User: The target is an NYN domain-containing protein from Halobacteria: MYVDGPNVLRDEFDVDLDDVRAVAERYGELSVGRLYLDENAPAGLIQAAEARGFEVVTTSGDVDVKLGVDATAATVEEAVDVLAVASRDTDFKPVLEAAAERGLATVAIAPGEHGRSDALRNTAHEAVTLD

The starting binder is a nanobody: QVQLVESGGGLVQAGGTLKLSCAASGSLRGLITMAWYRQAPGKQRELVASIFIDGILNYADSVKGRFTISKDNAENTLYLRMNSLKPEDTAVYYCKADLARGYNVYDYWGQGTQVTVSS

Folding the sequences together gives this model.
Amino acid sequence: MYVDGPNVLRDEFDVDLDDVRAVAERYGELSVGRLYLDENAPAGLIQAAEARGFEVVTTSGDVDVKLGVDATAATVEEAVDVLAVASRDTDFKPVLEAAAERGLATVAIAPGEHGRSDALRNTAHEAVTLD
Amino acid sequence: QVQLVESGGGLVQAGGTLKLSCAASGSLRGLITMAWYRQAPGKQRELVASIFIDGILNYADSVKGRFTISKDNAENTLYLRMNSLKPEDTAVYYCKADLARGYNVYDYWGQGTQVTVSS
């Protein structure tokens, strides 16, 4: 599971790390996976994520680009059986498409009702709303 | 909204024992750390003991071997067992919880409970 931290962990969505982890547990084939954060992430947030079993990836660059590269690489290398992306950003549509073209099951995870992306939901095999 | 309520403070003779409780109401989703702090009159608030969500414990040097922190996850209650109490342990004891909510970390404090150790 690939989580776009800045687009998922927002006060307006009332979504936290336990909600994200619960999706991985509900879908037993999903790992807790990677959480992508920018350089502004507080140390306590990184600590909270690591204590919950997330692999934290921190970047000073564009989080979307780093996540997209990593998820596509995992698809090409066949490192995962299911590709799940947690974000509202429609720029991840090509990531889901590339995984589906390689025969992977794809999951789009939205950060609440107002964070839903029709583009991602319509592209993925399954769509889940955090709430 | 998290509320923390301390209890179990009081007056005790040196060498005595007390057990402090901190009852949490509201959601502890996103919990990172729960801790006990204390503040003696005219002094800065200091860490006494902490427990991280992964179970790692930390103690101030002045209380190691005498105090024990524990947490009951079923009751959302933090404990501090204080043995071999000394007059220098006299302070107001505060419960603290740190939570990750959204892209932020928030801390919550109780109102405190007085511990007085007579010589």

Where do they meet?

Advisor: With each chain numbered sequentially, the binder's CDR1 faces target Asp16, Asp19, Arg52 and the helix carrying Gly44 to Ala48. CDR2 meets target Gln47, while CDR3 reaches target Leu9, Asp38 and Leu45. All structures and binding effects here are computed predictions, not measurements.

User: Binder Gly30, in CDR1, grazes target Asp18 and Arg52. What does Gly30Tyr do?

Advisor: It ranks far worse than the start and has no reliable pose. The ring may be too bulky here.

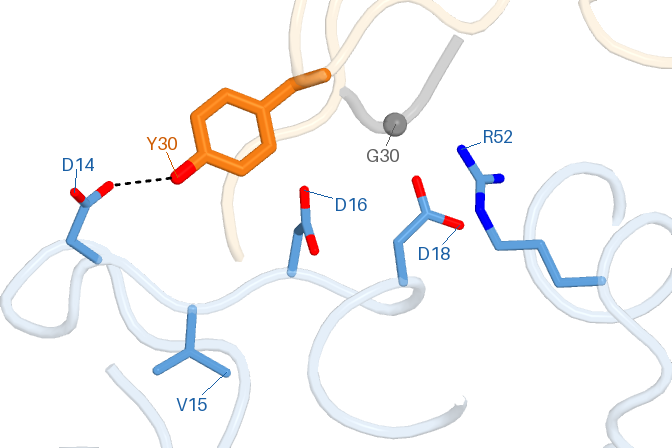
Gly30Tyr near target Asp16, Asp18 and Arg52, with the old side chain gray, the new one orange and target residues blue. Here and below, any dashes link polar atoms that lie close in one sampled model; the description keeps to bonds found in a majority of the models.

User: And Phe52Tyr, in CDR2, where the ring rests on target Gln47?

Advisor: The ranking is about unchanged. Tyrosine makes no lasting contact, so the original packing probably contributes little.

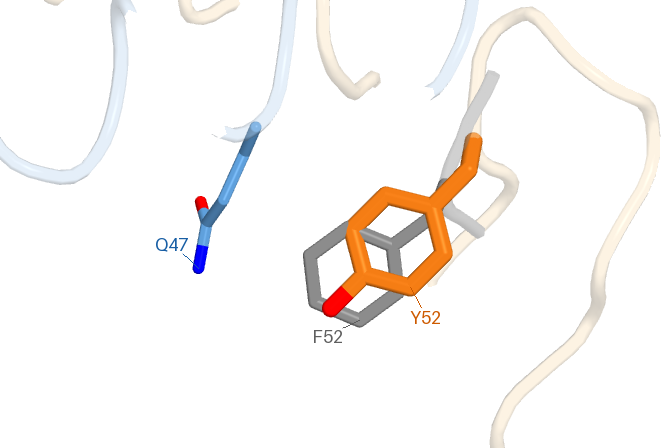
Phe52Tyr beside target Gln47.

User: What about Gly30Ser + Ile53Val? Ile53, in CDR2, only brushes target Ala51.

Advisor: It scores level with the start. Ser30 hydrogen-bonds to target Leu17 and Asp18, Val53 skims target Ala51 and Arg52, and binder Ala100 meets target Leu45. The new bonds may merely replace bonds to water.

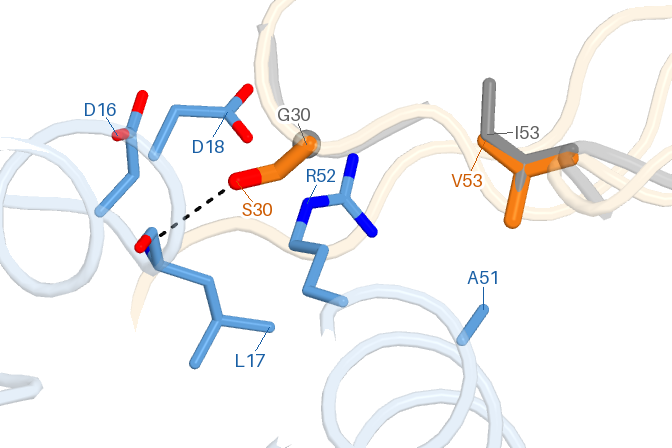
Gly30Ser + Ile53Val near target Leu17, Asp18, Ala51 and Arg52.

User: Phe52Tyr + Asp54Ser changes the ring on target Gln47 and a CDR2 residue grazing target Ala51. How does it fare?

Advisor: It is predicted to destabilize the complex greatly, leaving no dependable pose. Phe52Tyr alone is neutral, which implicates Asp54Ser or the combination.

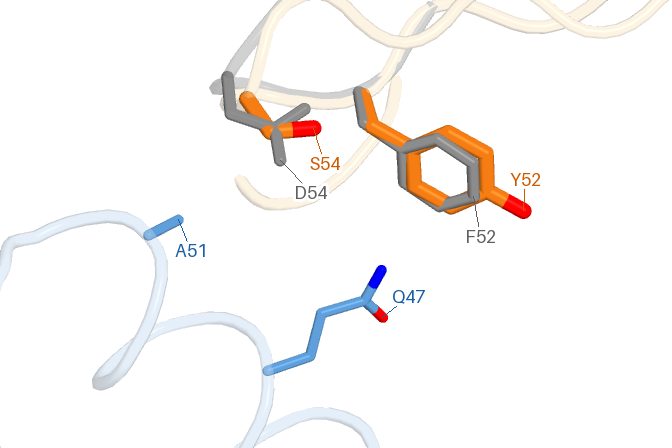
Phe52Tyr + Asp54Ser overlaid on the earlier pose, by target Gln47 and Ala51.

User: Consider Ile32Val + Ile53Val. Ile32, in CDR1, lies against target Gly44, Gln47 and Ala48, and Ile53 brushes target Ala51.

Advisor: This variant ranks better and becomes the running best. Val32 keeps only target Ala48, and Val53 lightly touches target Ala51 and Arg52. Shorter side chains may seat more easily against the helix, though neither swap is tested alone.

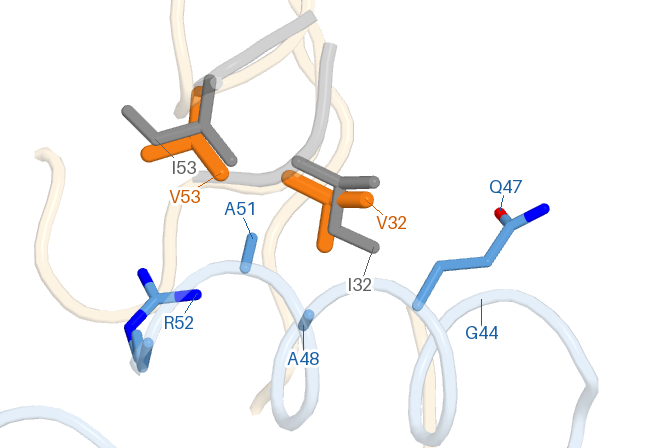
Ile32Val + Ile53Val by target Gly44, Gln47, Ala48 and Ala51.

User: What about Gly30Lys + Tyr103Arg + Tyr106Asp? Gly30's backbone now bonds to target Asp18. In CDR3, Tyr103 nestles among target Pro6, Leu9, Leu37, Ala41 and Leu45, hydrogen-bonding to Leu9 and Asp38, while Tyr106 skims target Asp11.

Advisor: It scores far below the running best, without a credible pose. A charge in that largely nonpolar pocket is a plausible cause, but any of the swaps could contribute.

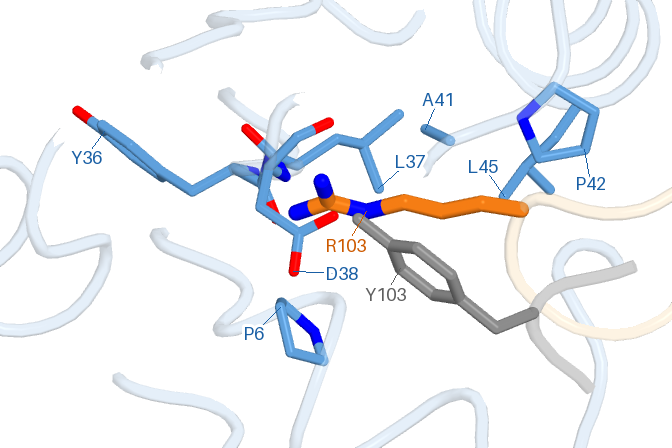
Tyr103Arg overlaid on the earlier pose, among target Pro6, Leu37, Asp38 and Leu45.

User: And Phe52His + Val53Ile + Asp54Ser? Phe52 rests on target Gln47 and Ala51, and the other two graze Ala51.

Advisor: The variant ranks far worse, and its placement is uncertain. Asp54Ser again accompanies a large drop, though it is not isolated.

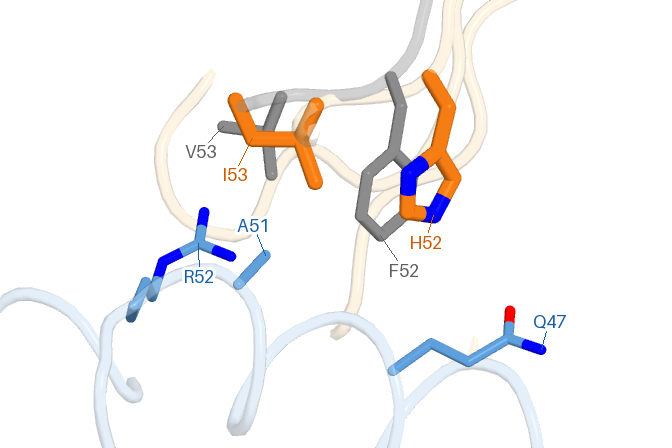
Phe52His + Val53Ile near target Gln47, Ala51 and Arg52.

User: Arg101, in CDR3, just reaches target Asp11. What does Arg101Lys change?

Advisor: It ranks about the same. Lysine keeps the charge and the faint contact, which likely explains that. Binder Val105 gains target Pro42, while binder Val32 loses target Ala48.

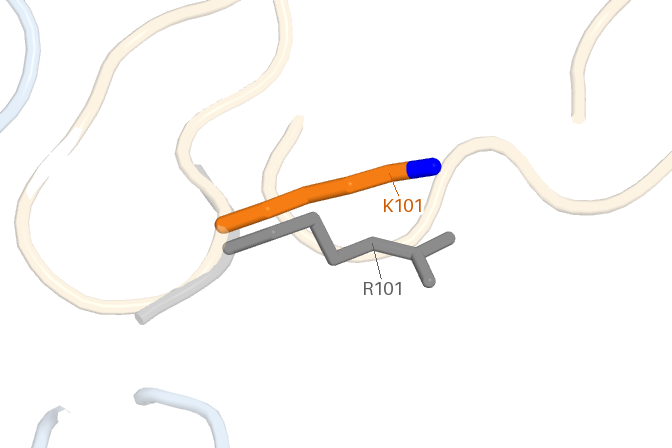
Arg101Lys, with no target residue close enough to draw.

User: How about Tyr103Phe, in the pocket beside target Leu45 and Asp38?

Advisor: Strong destabilization is predicted, with no trustworthy pose. Only the hydroxyl is removed, so its hydrogen bonding, probably to target Asp38, appears crucial.

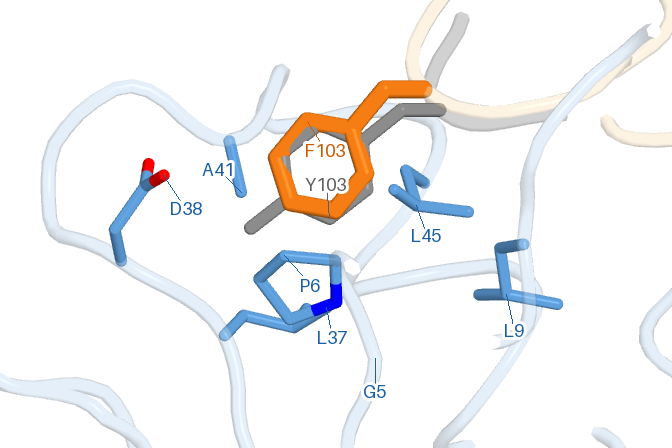
Tyr103Phe among target Leu9, Leu37, Asp38 and Leu45.

User: What happens with Asp54Tyr, where the aspartate grazes target Ala51?

Advisor: It scores far below the running best and finds no convincing pose. So slight a contact doesn't explain this; Asp54 may help shape CDR2.

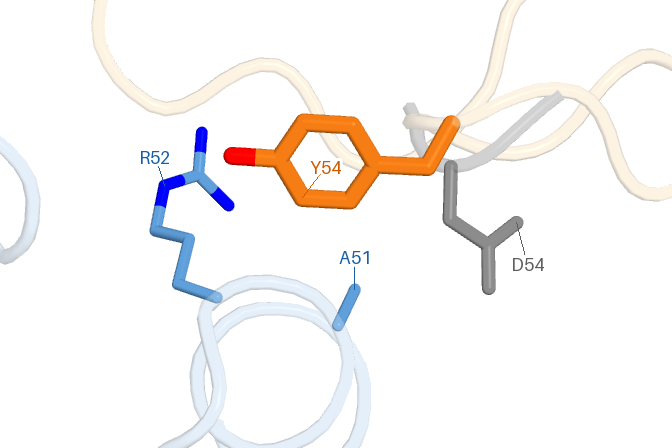
Asp54Tyr near target Ala51 and Arg52.

User: And Gly30Val, replacing the glycine whose backbone bonds to target Asp18?

Advisor: It is predicted to stabilize the complex and is carried forward. Val30 packs against target Asp16, Leu17 and Arg52, apparently filling a space too small for tyrosine. Binder Val32 shifts from target Ala48 to Gly44, and binder Val105 gains target Pro42. Binder Arg29 and Phe52 lose packing on target Asp16 and Gln47, respectively.

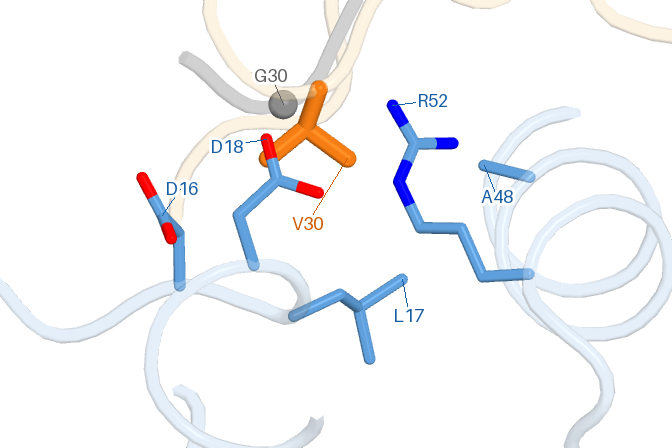
Gly30Val by target Asp16, Leu17 and Arg52.

User: Take Arg29Glu + Tyr103Glu + Tyr106His. Arg29, in CDR1, forms salt bridges with target Asp16 and Asp19, Tyr103 fills its pocket, and Tyr106 skims target Asp11.

Advisor: This ranks far worse, with no reliable pose. Both glutamates would face target aspartates, so repulsion is plausible, as is the cost of losing Tyr103's ring.

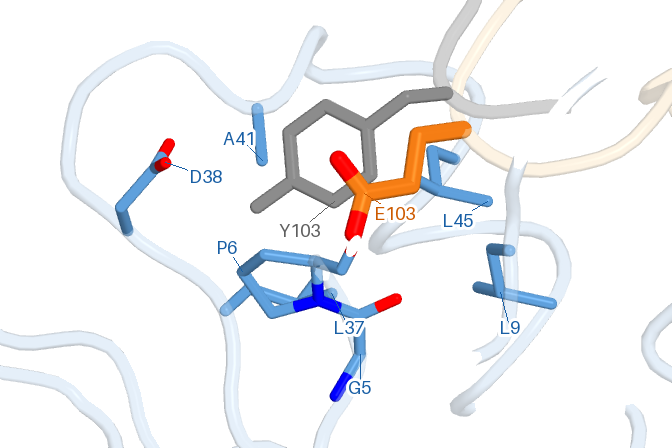
Tyr103Glu overlaid on the earlier pose, among target Leu9, Asp38 and Leu45.

User: What of Val30Ser + Thr33Asn + Ile56Thr? Val30 sits against target Asp16, Leu17 and Arg52, while Thr33 in CDR1 and Ile56 in CDR2 have no stable contacts.

Advisor: It scores below the running best. Ser30 trades packing for hydrogen bonds to target Leu17 and Asp18, and binder Arg29 regains packing on target Asp16. Losing valine's fit may be the cause, although the other swaps, still without contacts, could matter indirectly.

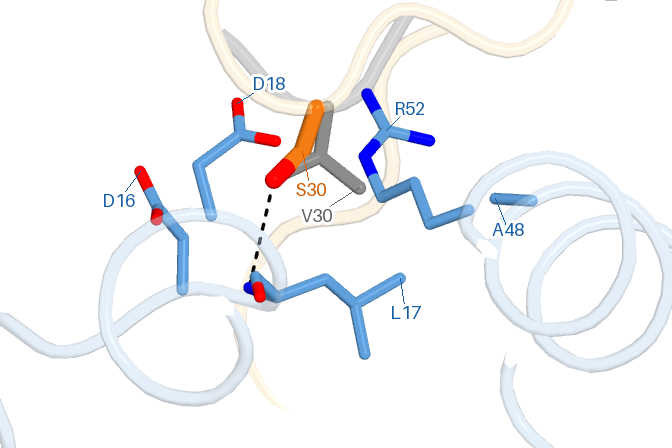
Val30Ser by target Leu17, Asp18 and Arg52.

User: And Leu31Val + Arg101Pro + Gly102Asn? Leu31, in CDR1, has a backbone bond to target Arg52. Arg101 brushes target Asp11, and Gly102 skims target Leu9 to Asp11 and Leu45.

Advisor: The trio ranks better and becomes the running best. Val31 loses its contact, but Pro101 makes a backbone contact with target Leu17. Asn102 lies against target Leu9 and Arg10 and hydrogen-bonds to Asp11 and the Val15 backbone. Binder Val53, Ala100 and Tyr103 gain target Ala51, Gly44 and Asn40, respectively, while a few contacts go, including binder Arg29's bridge to target Asp19. A stiffer, better-anchored CDR3 may be responsible, but no single swap can be credited.

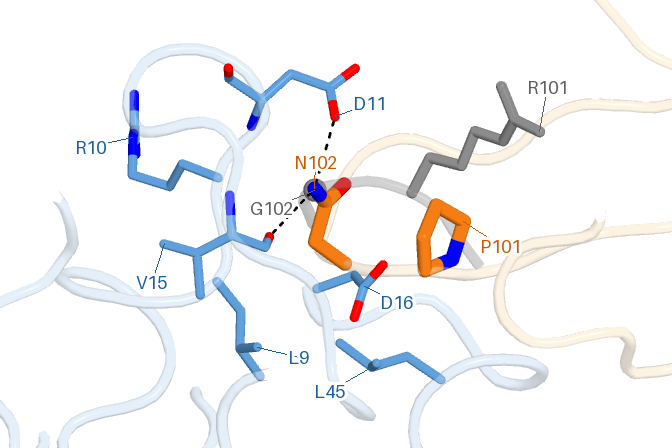
Arg101Pro + Gly102Asn along target Leu9, Arg10, Asp11 and Val15.

User: How does Val30Arg + Val53Leu + Asn104Tyr fare? Val30 touches target Asp16, Leu17 and Arg52, Val53 rests on target Gln47 and Ala51, and Asn104, in CDR3, hydrogen-bonds to target Asp11's backbone.

Advisor: It is predicted to destabilize the complex severely, and the pose is unresolved. All three side chains grow, so crowding is a reasonable guess.

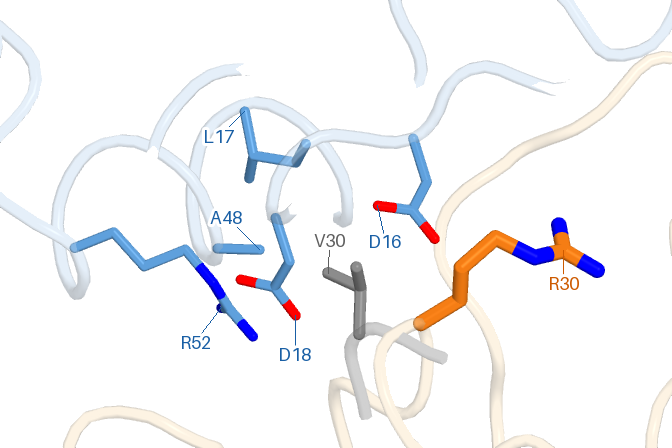
Val30Arg overlaid on the earlier pose, near target Asp16, Leu17 and Arg52.

User: What about Tyr103Val? The tyrosine's pocket now also includes target Asn40 and Pro42.

Advisor: That ranks far worse, with no credible pose. Valine presumably can neither fill the pocket nor reach target Asp38.

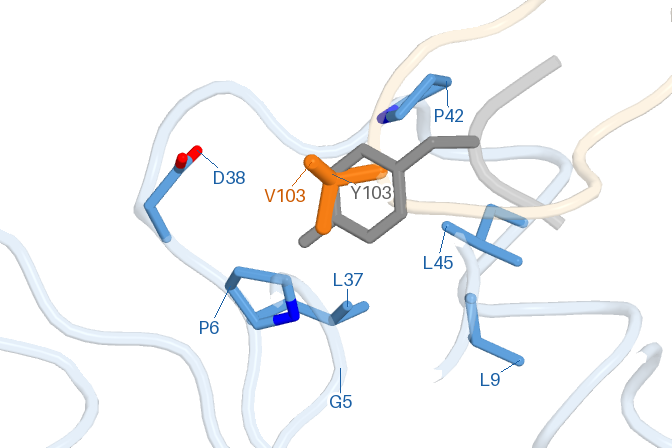
Tyr103Val among target Leu9, Leu37, Asp38 and Leu45.

User: And Phe52His, now that Phe52 has no persistent target contact?

Advisor: It scores above the running best and is kept. His52 both hydrogen-bonds to and lies against target Gln47, its compact polar ring probably suiting the amide. The earlier drop with this swap therefore likely reflects its companion swaps or the different background.

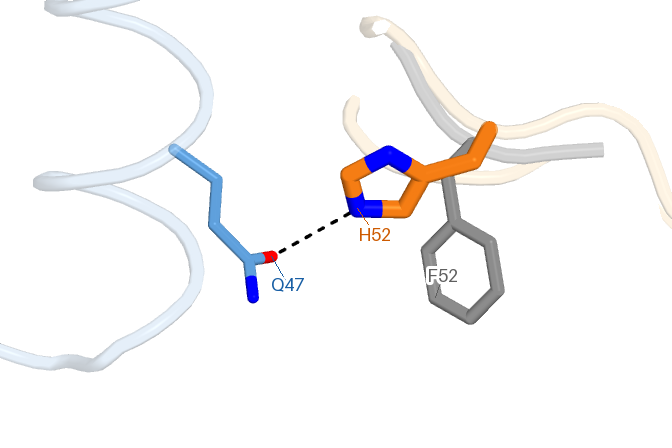
Phe52His beside target Gln47.

User: Which design is best overall?

Advisor: The one carrying Gly30Val + Leu31Val + Ile32Val + Phe52His + Ile53Val + Arg101Pro + Gly102Asn. It ranks far better than the start, with a confidently predicted interface: QVQLVESGGGLVQAGGTLKLSCAASGSLRVVVTMAWYRQAPGKQRELVASIHVDGILNYADSVKGRFTISKDNAENTLYLRMNSLKPEDTAVYYCKADLAPNYNVYDYWGQGTQVTVSS

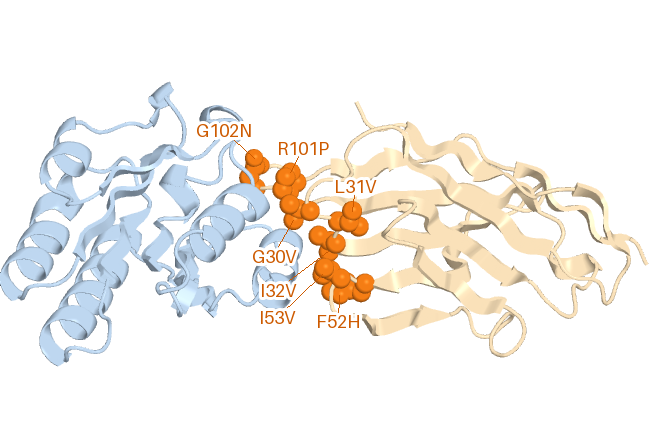
The final complex, with the target pale blue, the binder pale orange and changed side chains as orange spheres.

User: What does this target want from a binder?

Advisor: The predictions favor tyrosine at binder position 103, its ring amid target Leu9, Leu37 and Leu45 and its hydroxyl available to Asp38. They favor a compact nonpolar residue at 30, against target Leu17 and Arg52, and histidine at 52, facing target Gln47. Valines at 32 and 53 along the target helix, and Pro101 with Asn102 along the target's Leu9 to Val15 loop, are supported only as groups. Binder Arg29 supplies positive charge to target Asp16 and Asp19, and binder Asn104 and Tyr106 engage target Asp11 in the final model.

The predictions argue against replacing binder Tyr103, even with phenylalanine, and against changing Asp54 despite its faint contact. Bulky residues at binder position 30 and acidic ones facing the target's aspartates also look best avoided.